A binder for this site on the HPr family phosphocarrier protein of Coprococcus catus has to cover two kinds of chemistry at once. A helix presents acidic side chains interspersed with hydrophobic ones, while the neighbouring strand offers backbone groups for hydrogen bonding. The binder here was a nanobody, numbered sequentially along its chain. Every structure and outcome described was computed, and no binding was measured.

Target sequence: MISAQVTIHTPHGLHLRPAGELAEEALKYRCRVSLAHGDKEISAKSLLGILSLCIRQDTEITVVCDGMDEQEALEGMVQFIEHL

Starting nanobody: QVQLVESGGGLVQAGGSLRLSCAASGISVSDFNMAWYRQDPGKQRALVARILISGTEIYDDSVKGRFTISRDNAKNTVHLQMNSLKPEDTAVYYCNARNKELGLDYWGQGTQVTVSS

Predicted starting complex, target first:
Amino acid sequence: MISAQVTIHTPHGLHLRPAGELAEEALKYRCRVSLAHGDKEISAKSLLGILSLCIRQDTEITVVCDGMDEQEALEGMVQFIEHL
Amino acid sequence: QVQLVESGGGLVQAGGSLRLSCAASGISVSDFNMAWYRQDPGKQRALVARILISGTEIYDDSVKGRFTISRDNAKNTVHLQMNSLKPEDTAVYYCNARNKELGLDYWGQGTQVTVSS
């Protein structure tokens, strides 16, 4: 299980469109991919889960990957978030 | 010719600290995802920490909060600050430089870290 902290820079945070794009990216990987903020941790493969975090612009979140492809997944998710 | 040379390993008491250094030549550390791996006898190398070209830091759960990876582009070095060391941190630690787009993967020769109880 590995993790990284990343900052969300999109003008309106993780609203419907970037949340949908993030979920699609997460679905490329076999391992569990989670997002954590505050006391909440949800599946990054769930659009409704991502929206429930209510992440605003310039918010730091933690991406957690756990499984056989966790290194590929975490690197991919981090790069995707950094280029949203 | 690319070389990665690790230093800073040794024997330390549990609860102590070590700072590992990786000096690179033949490459710029700013062009690579740099990492520290560990190897236990009879096991495959396992990721401890990685710093991406972007500066994003990745940690194995077992070292998060105790170890810090850093990169110094001016000195062309990478470091692993190891705090609150435990006997289970005993291993050979390897520096790794990886660029997936170019298909490049370089390894150092390793440095021994031994944590006594």
């Amino acid at each position: 299980m590995i993790s990284a902290q990343v900052t969300i820079h999109t003008p309106h945070g993780l609203h419907l469109r970037p949340a949908g794009e993030l979920a699609e990216e997460a679905l490329k990987y076999r391992c569990r991919v989670s997002l954590a903020h505050g006391d909440k941790e949800i599946s990054a493969k769930s659009l409704l889960g991502i929206l429930s975090l209510c992440i605003r612009q310039d918010t730091e979140i933690t991406v957690v990957c756990d499984g056989m492809d966790e290194q590929e997944a975490l690197e991919g998710m981090v790069q995707f978030i950094e280029h949203l | 010719q690319v070389q990665l040379v690790e230093s800073g390993g040794g024997l330390v008491q549990a609860g102590g600290s070590l700072r590992l250094s990786c000096a690179a030549s033949g490459i710029s550390v700013s062009d690579f995802n740099m990492a520290w791996y560990r190897q236990d006898p009879g096991k495959q190398r396992a990721l401890v920490a990685r710093i991406l070209i972007s500066g994003t830091e990745i940690y194995d759960d077992s070292v998060k909060g105790r170890f810090t990876i850093s990169r110094d582009n001016a000195k062309n070095t990478v470091h692993l600050q190891m705090n609150s060391l435990k006997p289970e941190d005993t291993a050979v630690y390897y520096c790794n430089a990886r660029n997936k787009e170019l298909g490049l993967d370089y390894w150092g020769q390793g440095t021994q870290v031994t944590v006594s109880s």

In the starting model, binder residues Y59 and D61 formed backbone hydrogen bonds with target S3 and M1, and binder K64 also bonded to S3. Along the helix, target Q71 met binder Y37, L47 and R50, and R50 formed a salt bridge with target E75. The rest of the interface came largely from CDR2. Each variant was made from the best design so far, called the reference, and compared with it.

## Variant 1: S54D

The predicted affinity conferred by S54D trailed that of the reference by a wide margin. In CDR2, S54 had donated a hydrogen bond to target E82, and the variant could not be placed reliably on the target. Aspartate normally has no proton to donate, so the swap probably replaced a hydrogen bond with repulsion between carboxylates.

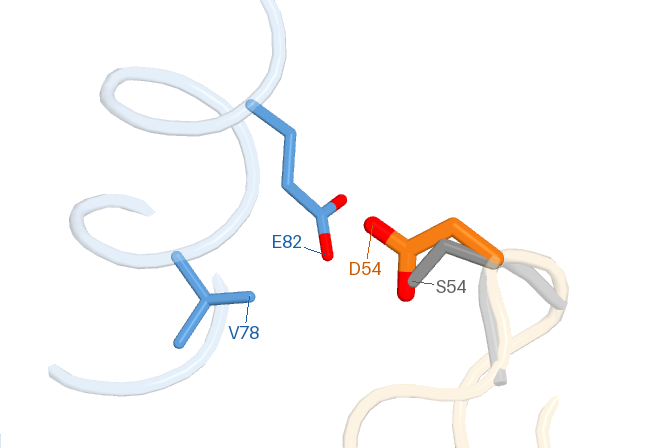
S54D overlaid on the earlier pose near target V78 and E82, with the old side chain gray, the new one orange and target residues blue. Only one of the repeated predictions is pictured each time, with dashes for its possible hydrogen bonds; only those that persist from model to model count as bonds in the text.

## Variant 2: L52P/T56I

With L52P/T56I, computed affinity worsened sharply. L52 had rested against target E75 and V78, while T56 touched V78 and hydrogen-bonded to E82. No dependable complex emerged. Proline may have distorted CDR2, and isoleucine lacks threonine's hydroxyl, but the two effects could not be separated.

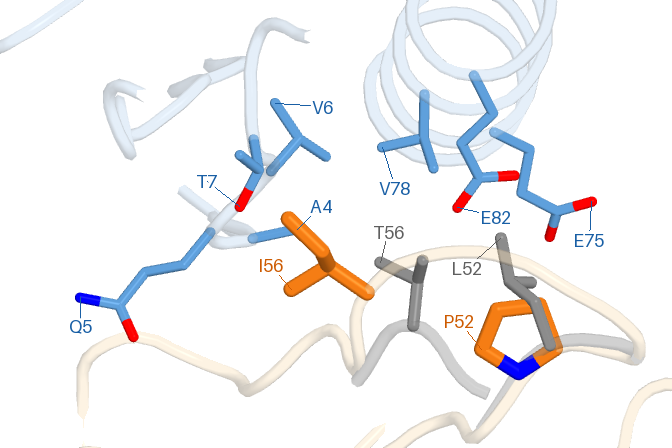
L52P/T56I overlaid on the earlier pose, with target residues including V6, E75, V78 and E82.

## Variant 3: T56V

According to the prediction, T56V made the binder no better or worse at holding the target. Valine has nearly the shape of threonine, with a methyl in place of the hydroxyl. It gave up the hydrogen bond to target E82, kept the contact with V78 and reached V6. The added hydrophobic contact apparently offset the lost bond. The reference stayed unchanged.

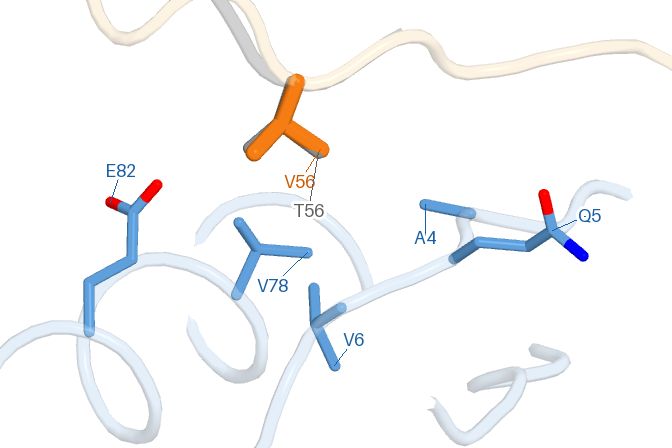
T56V beside target A4, Q5, V6, V78 and E82.

## Variant 4: E57M

E57M gave a predicted affinity below that of the reference. Glutamate and methionine alike only grazed target S3, A4 and Q5 from this CDR2 position, so the contacts did not explain the loss.

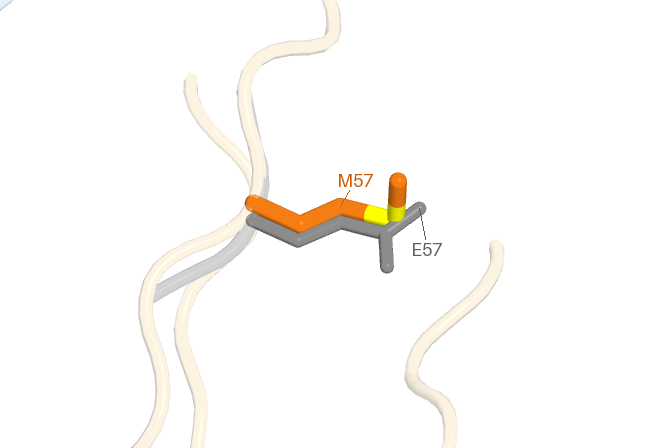
E57M, with no target residue close enough to be drawn.

## Variant 5: E57Y

For E57Y, modelled affinity fell steeply. The glancing contact with the target strand gave way to an uncertain placement of the whole binder. Since methionine had also fared poorly, glutamate may have served indirectly, perhaps by supporting the conformation of its own stretch of CDR2.

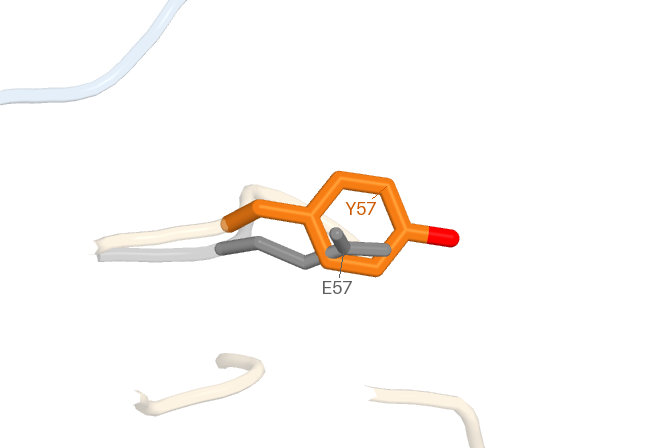
The E57Y swap, with no target residue within drawing distance.

## Variant 6: Y59H/R98S

Y59H/R98S was predicted to make the binder worse at holding the target. Histidine retained the backbone hydrogen bond to target S3, a bond that uses no side-chain atoms. In CDR3, R98 had brushed target Q71, whereas serine made no lasting contact. Either the smaller ring or the loss of a positive charge near an acidic helix could have been responsible.

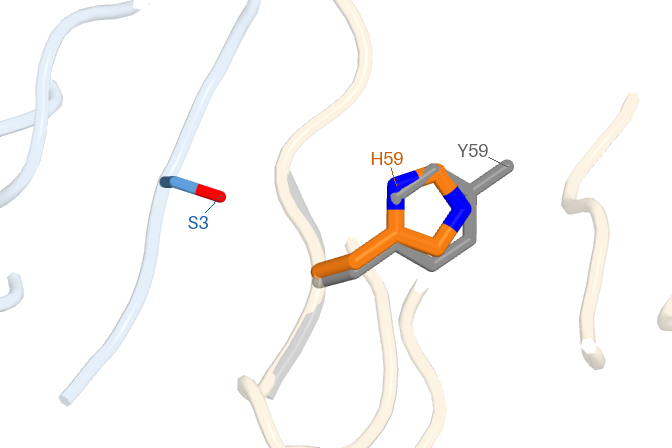
Y59H beside target S3.

## Variant 7: T56E

The affinity computed for T56E lay far below that of the reference. Threonine's contacts with target V78 and E82 were replaced by no well-defined binding mode. Valine had shown that the hydroxyl was dispensable, so the likelier difficulty was a longer, negatively charged side chain beside a hydrophobic patch and another glutamate.

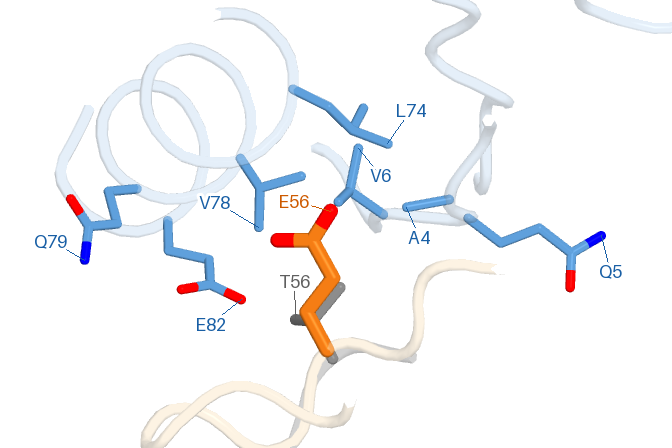
T56E overlaid on the earlier pose, with target residues including V6, L74, V78 and E82.

## Variant 8: N33K/T56D

With N33K/T56D, predicted affinity dropped heavily, and the position of the binder became uncertain. N33, in CDR1, had made only slight contact with target E75. Aspartate at 56 plausibly met the same difficulty near target E82 as glutamate had, although the lysine could also have contributed.

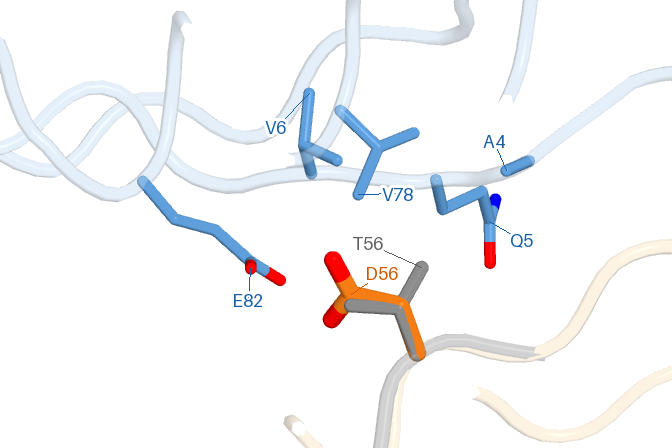
T56D overlaid on the earlier pose near target A4, Q5, V6, V78 and E82.

## Variant 9: L52W/Y59T

According to the prediction, L52W/Y59T left the binder much less able to hold the target. Neither leucine's packing on target E75 and V78 nor the backbone bond from position 59 to S3 could be confirmed in the poorly defined complex. Tryptophan may have been too large to lie against the helix, or the missing tyrosine ring may have unsettled the binder's strand.

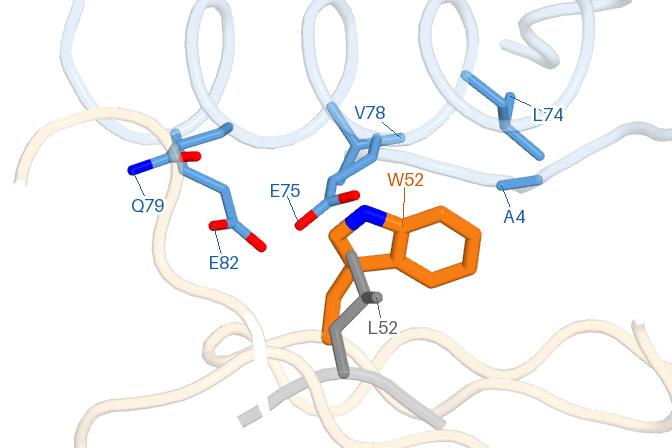
L52W among target residues including L74, E75, V78 and E82.

## Variant 10: N33H/I58W

The expected affinity of N33H/I58W fell well short of that of the reference, with no reliable docking. I58 had packed against target I2 and L74, where strand meets helix, while N33 lay at the margin near E75. An indole ring could have crowded a space that suited isoleucine, but the histidine's share was unknown.

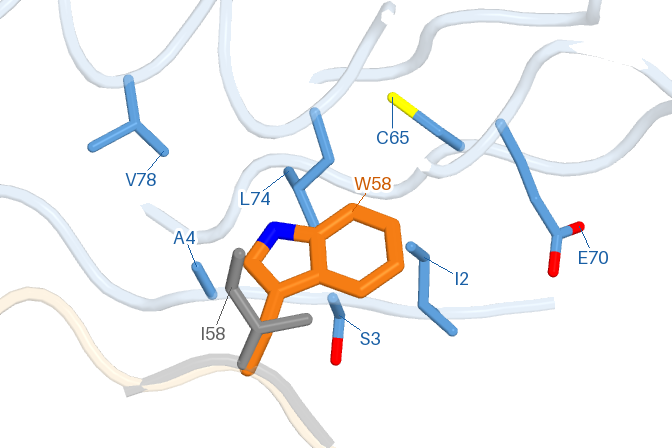
I58W overlaid on the earlier pose, with target residues including I2, A4, L74 and V78.

## Variant 11: T56S/E57V

For T56S/E57V, computed affinity declined greatly, and no convincing complex formed. Serine kept a hydroxyl but lacked the methyl that threonine could offer target V78. Valine removed the glutamate beside the target strand, whose replacement had already been unfavorable on its own. Either change might have sufficed.

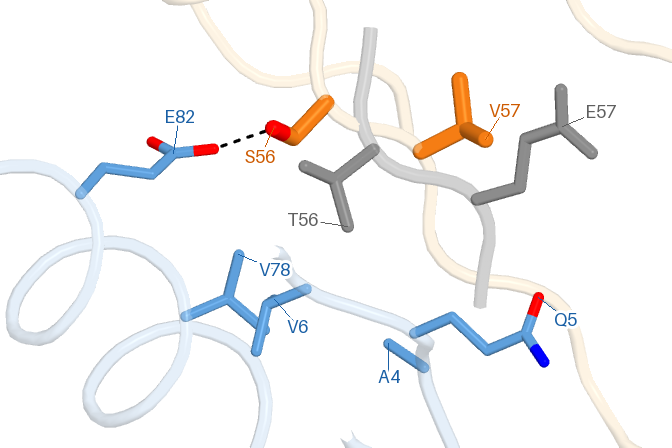
T56S/E57V with target A4, Q5, V6, V78 and E82.

## Variant 12: N33R/Y59T

N33R/Y59T was predicted to weaken the binder's hold considerably. Arginine near target E75 might seem a natural salt-bridge partner, yet the model gave no trustworthy arrangement showing either that bridge or the backbone bond to S3. Because Y59T had appeared in another poor variant, the loss could not be assigned to arginine.

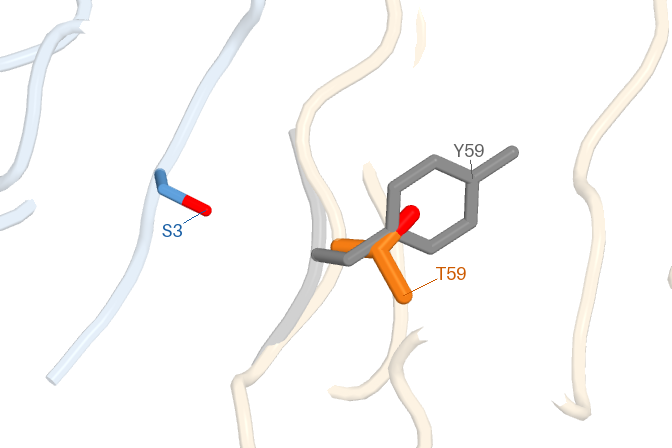
Y59T overlaid on the earlier pose beside target S3.

## Variant 13: Y59L/R98P

The predicted affinity conferred by Y59L/R98P was far lower than that of the reference. Y59 had bonded to target S3 and R98 had lightly touched Q71, but the variant lacked a credible pose. Leucine removed an aromatic ring, while proline removed a charge and constrained the CDR3 backbone. Their contributions remained entangled.

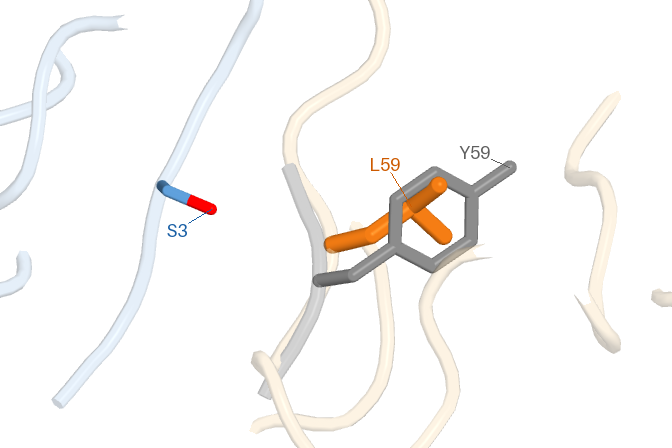
Y59L beside target S3.

## Variant 14: T56V/E101R

With T56V/E101R, modelled affinity improved. Valine again exchanged the hydrogen bond to target E82 for packing on both V6 and V78. Since T56V alone had been neutral, the gain pointed to E101R, either by itself or in combination. Neither glutamate nor arginine at this CDR3 position touched the target consistently, so any benefit was presumably indirect, perhaps a more favorable charge near an acidic surface. Both swaps were carried into the new reference.

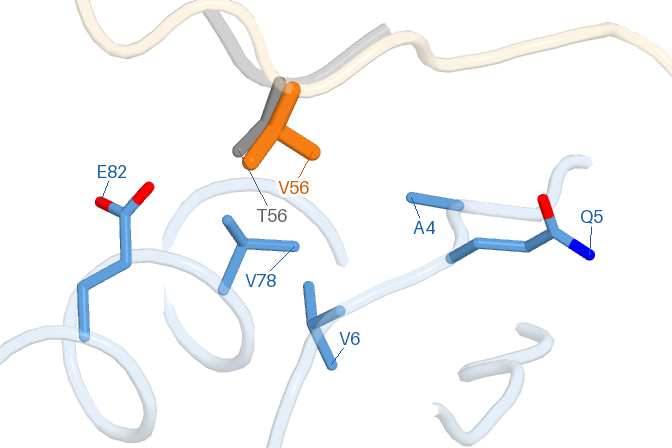
T56V with target A4, Q5, V6, V78 and E82.

## Variant 15: N33D

According to the prediction, N33D made the binder much better at holding the target. In the reference, N33 had no persistent target contact. Aspartate sat close to target E75, a pairing of like charges that would ordinarily be unfavorable, but binder R98 now formed a salt bridge with that glutamate. The aspartate may have helped to position the arginine, with the new bridge outweighing the repulsion. A swap can thus act through its neighbours, which is easily missed when only its own contacts are examined. This variant became the reference.

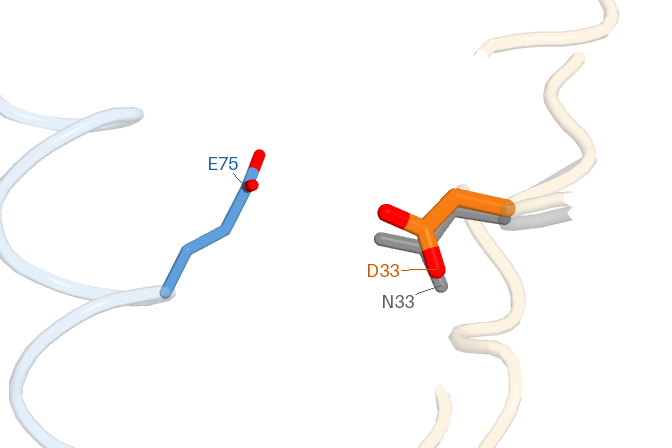
N33D beside target E75.

## Variant 16: S28A/R98E

S28A/R98E gave a predicted affinity far beneath that of the reference. Position 28 in CDR1 stayed clear of the target with either residue. At position 98, the salt bridge to target E75 became a close approach of two negative charges, the probable cause of the loss, although the swap was not tested alone. A hydrogen bond gained between binder R50 and target Q71 did not compensate, and neither swap was kept.

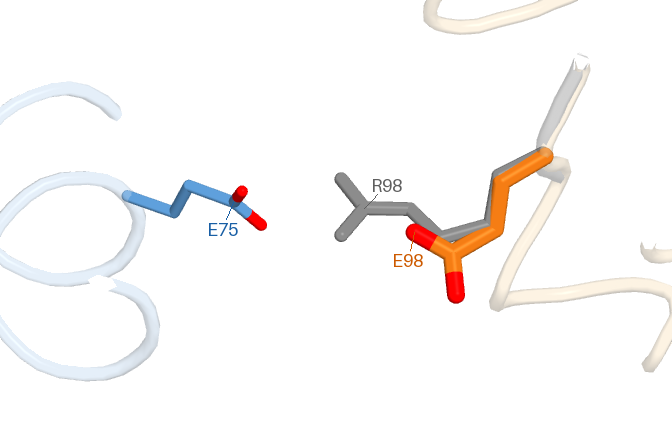
R98E beside target E75.

## What the target wants

The best design was variant 15, which carried N33D/T56V/E101R and was predicted to bind far better than the starting nanobody, with a confidently modelled interface.

Final nanobody: QVQLVESGGGLVQAGGSLRLSCAASGISVSDFDMAWYRQDPGKQRALVARILISGVEIYDDSVKGRFTISRDNAKNTVHLQMNSLKPEDTAVYYCNARNKRLGLDYWGQGTQVTVSS

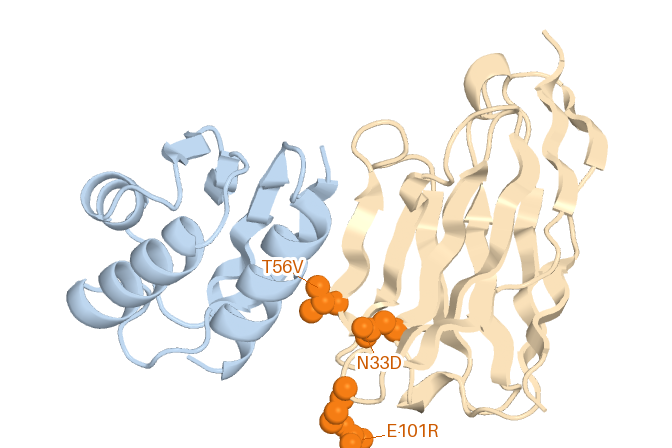
The final complex, with the target pale blue, the binder pale orange and the side chains that differ from the start as orange spheres.

The predictions favored positive side chains around target E75, which formed salt bridges with binder R50, R98 and K100 in the final model. Arginine at 101 accompanied a gain without direct contact. Charge had to be judged locally, however: aspartate was favored at binder position 33, and the final model also tolerated binder D60 near target E70.

Elsewhere, the favored design offered a hydrogen-bond donor, S54, to target E82, and compact branched side chains to the hydrophobic patch, with V56 on target V6 and V78 and I58 on target I2 and L74. Threonine served about as well at 56. Binder Y37 and L47 held target Q71, while the backbones of Y59 and D61, together with K64, secured the target's first strand and N-terminus.

The clearest changes to avoid were acidic side chains at binder positions 54 and 56, and replacement of E57 by methionine or tyrosine. Proline or tryptophan at 52, tryptophan at 58, and loss of Y59 or R98 also appeared only in poorer variants, but always alongside another swap, so the predictions argued against them less firmly.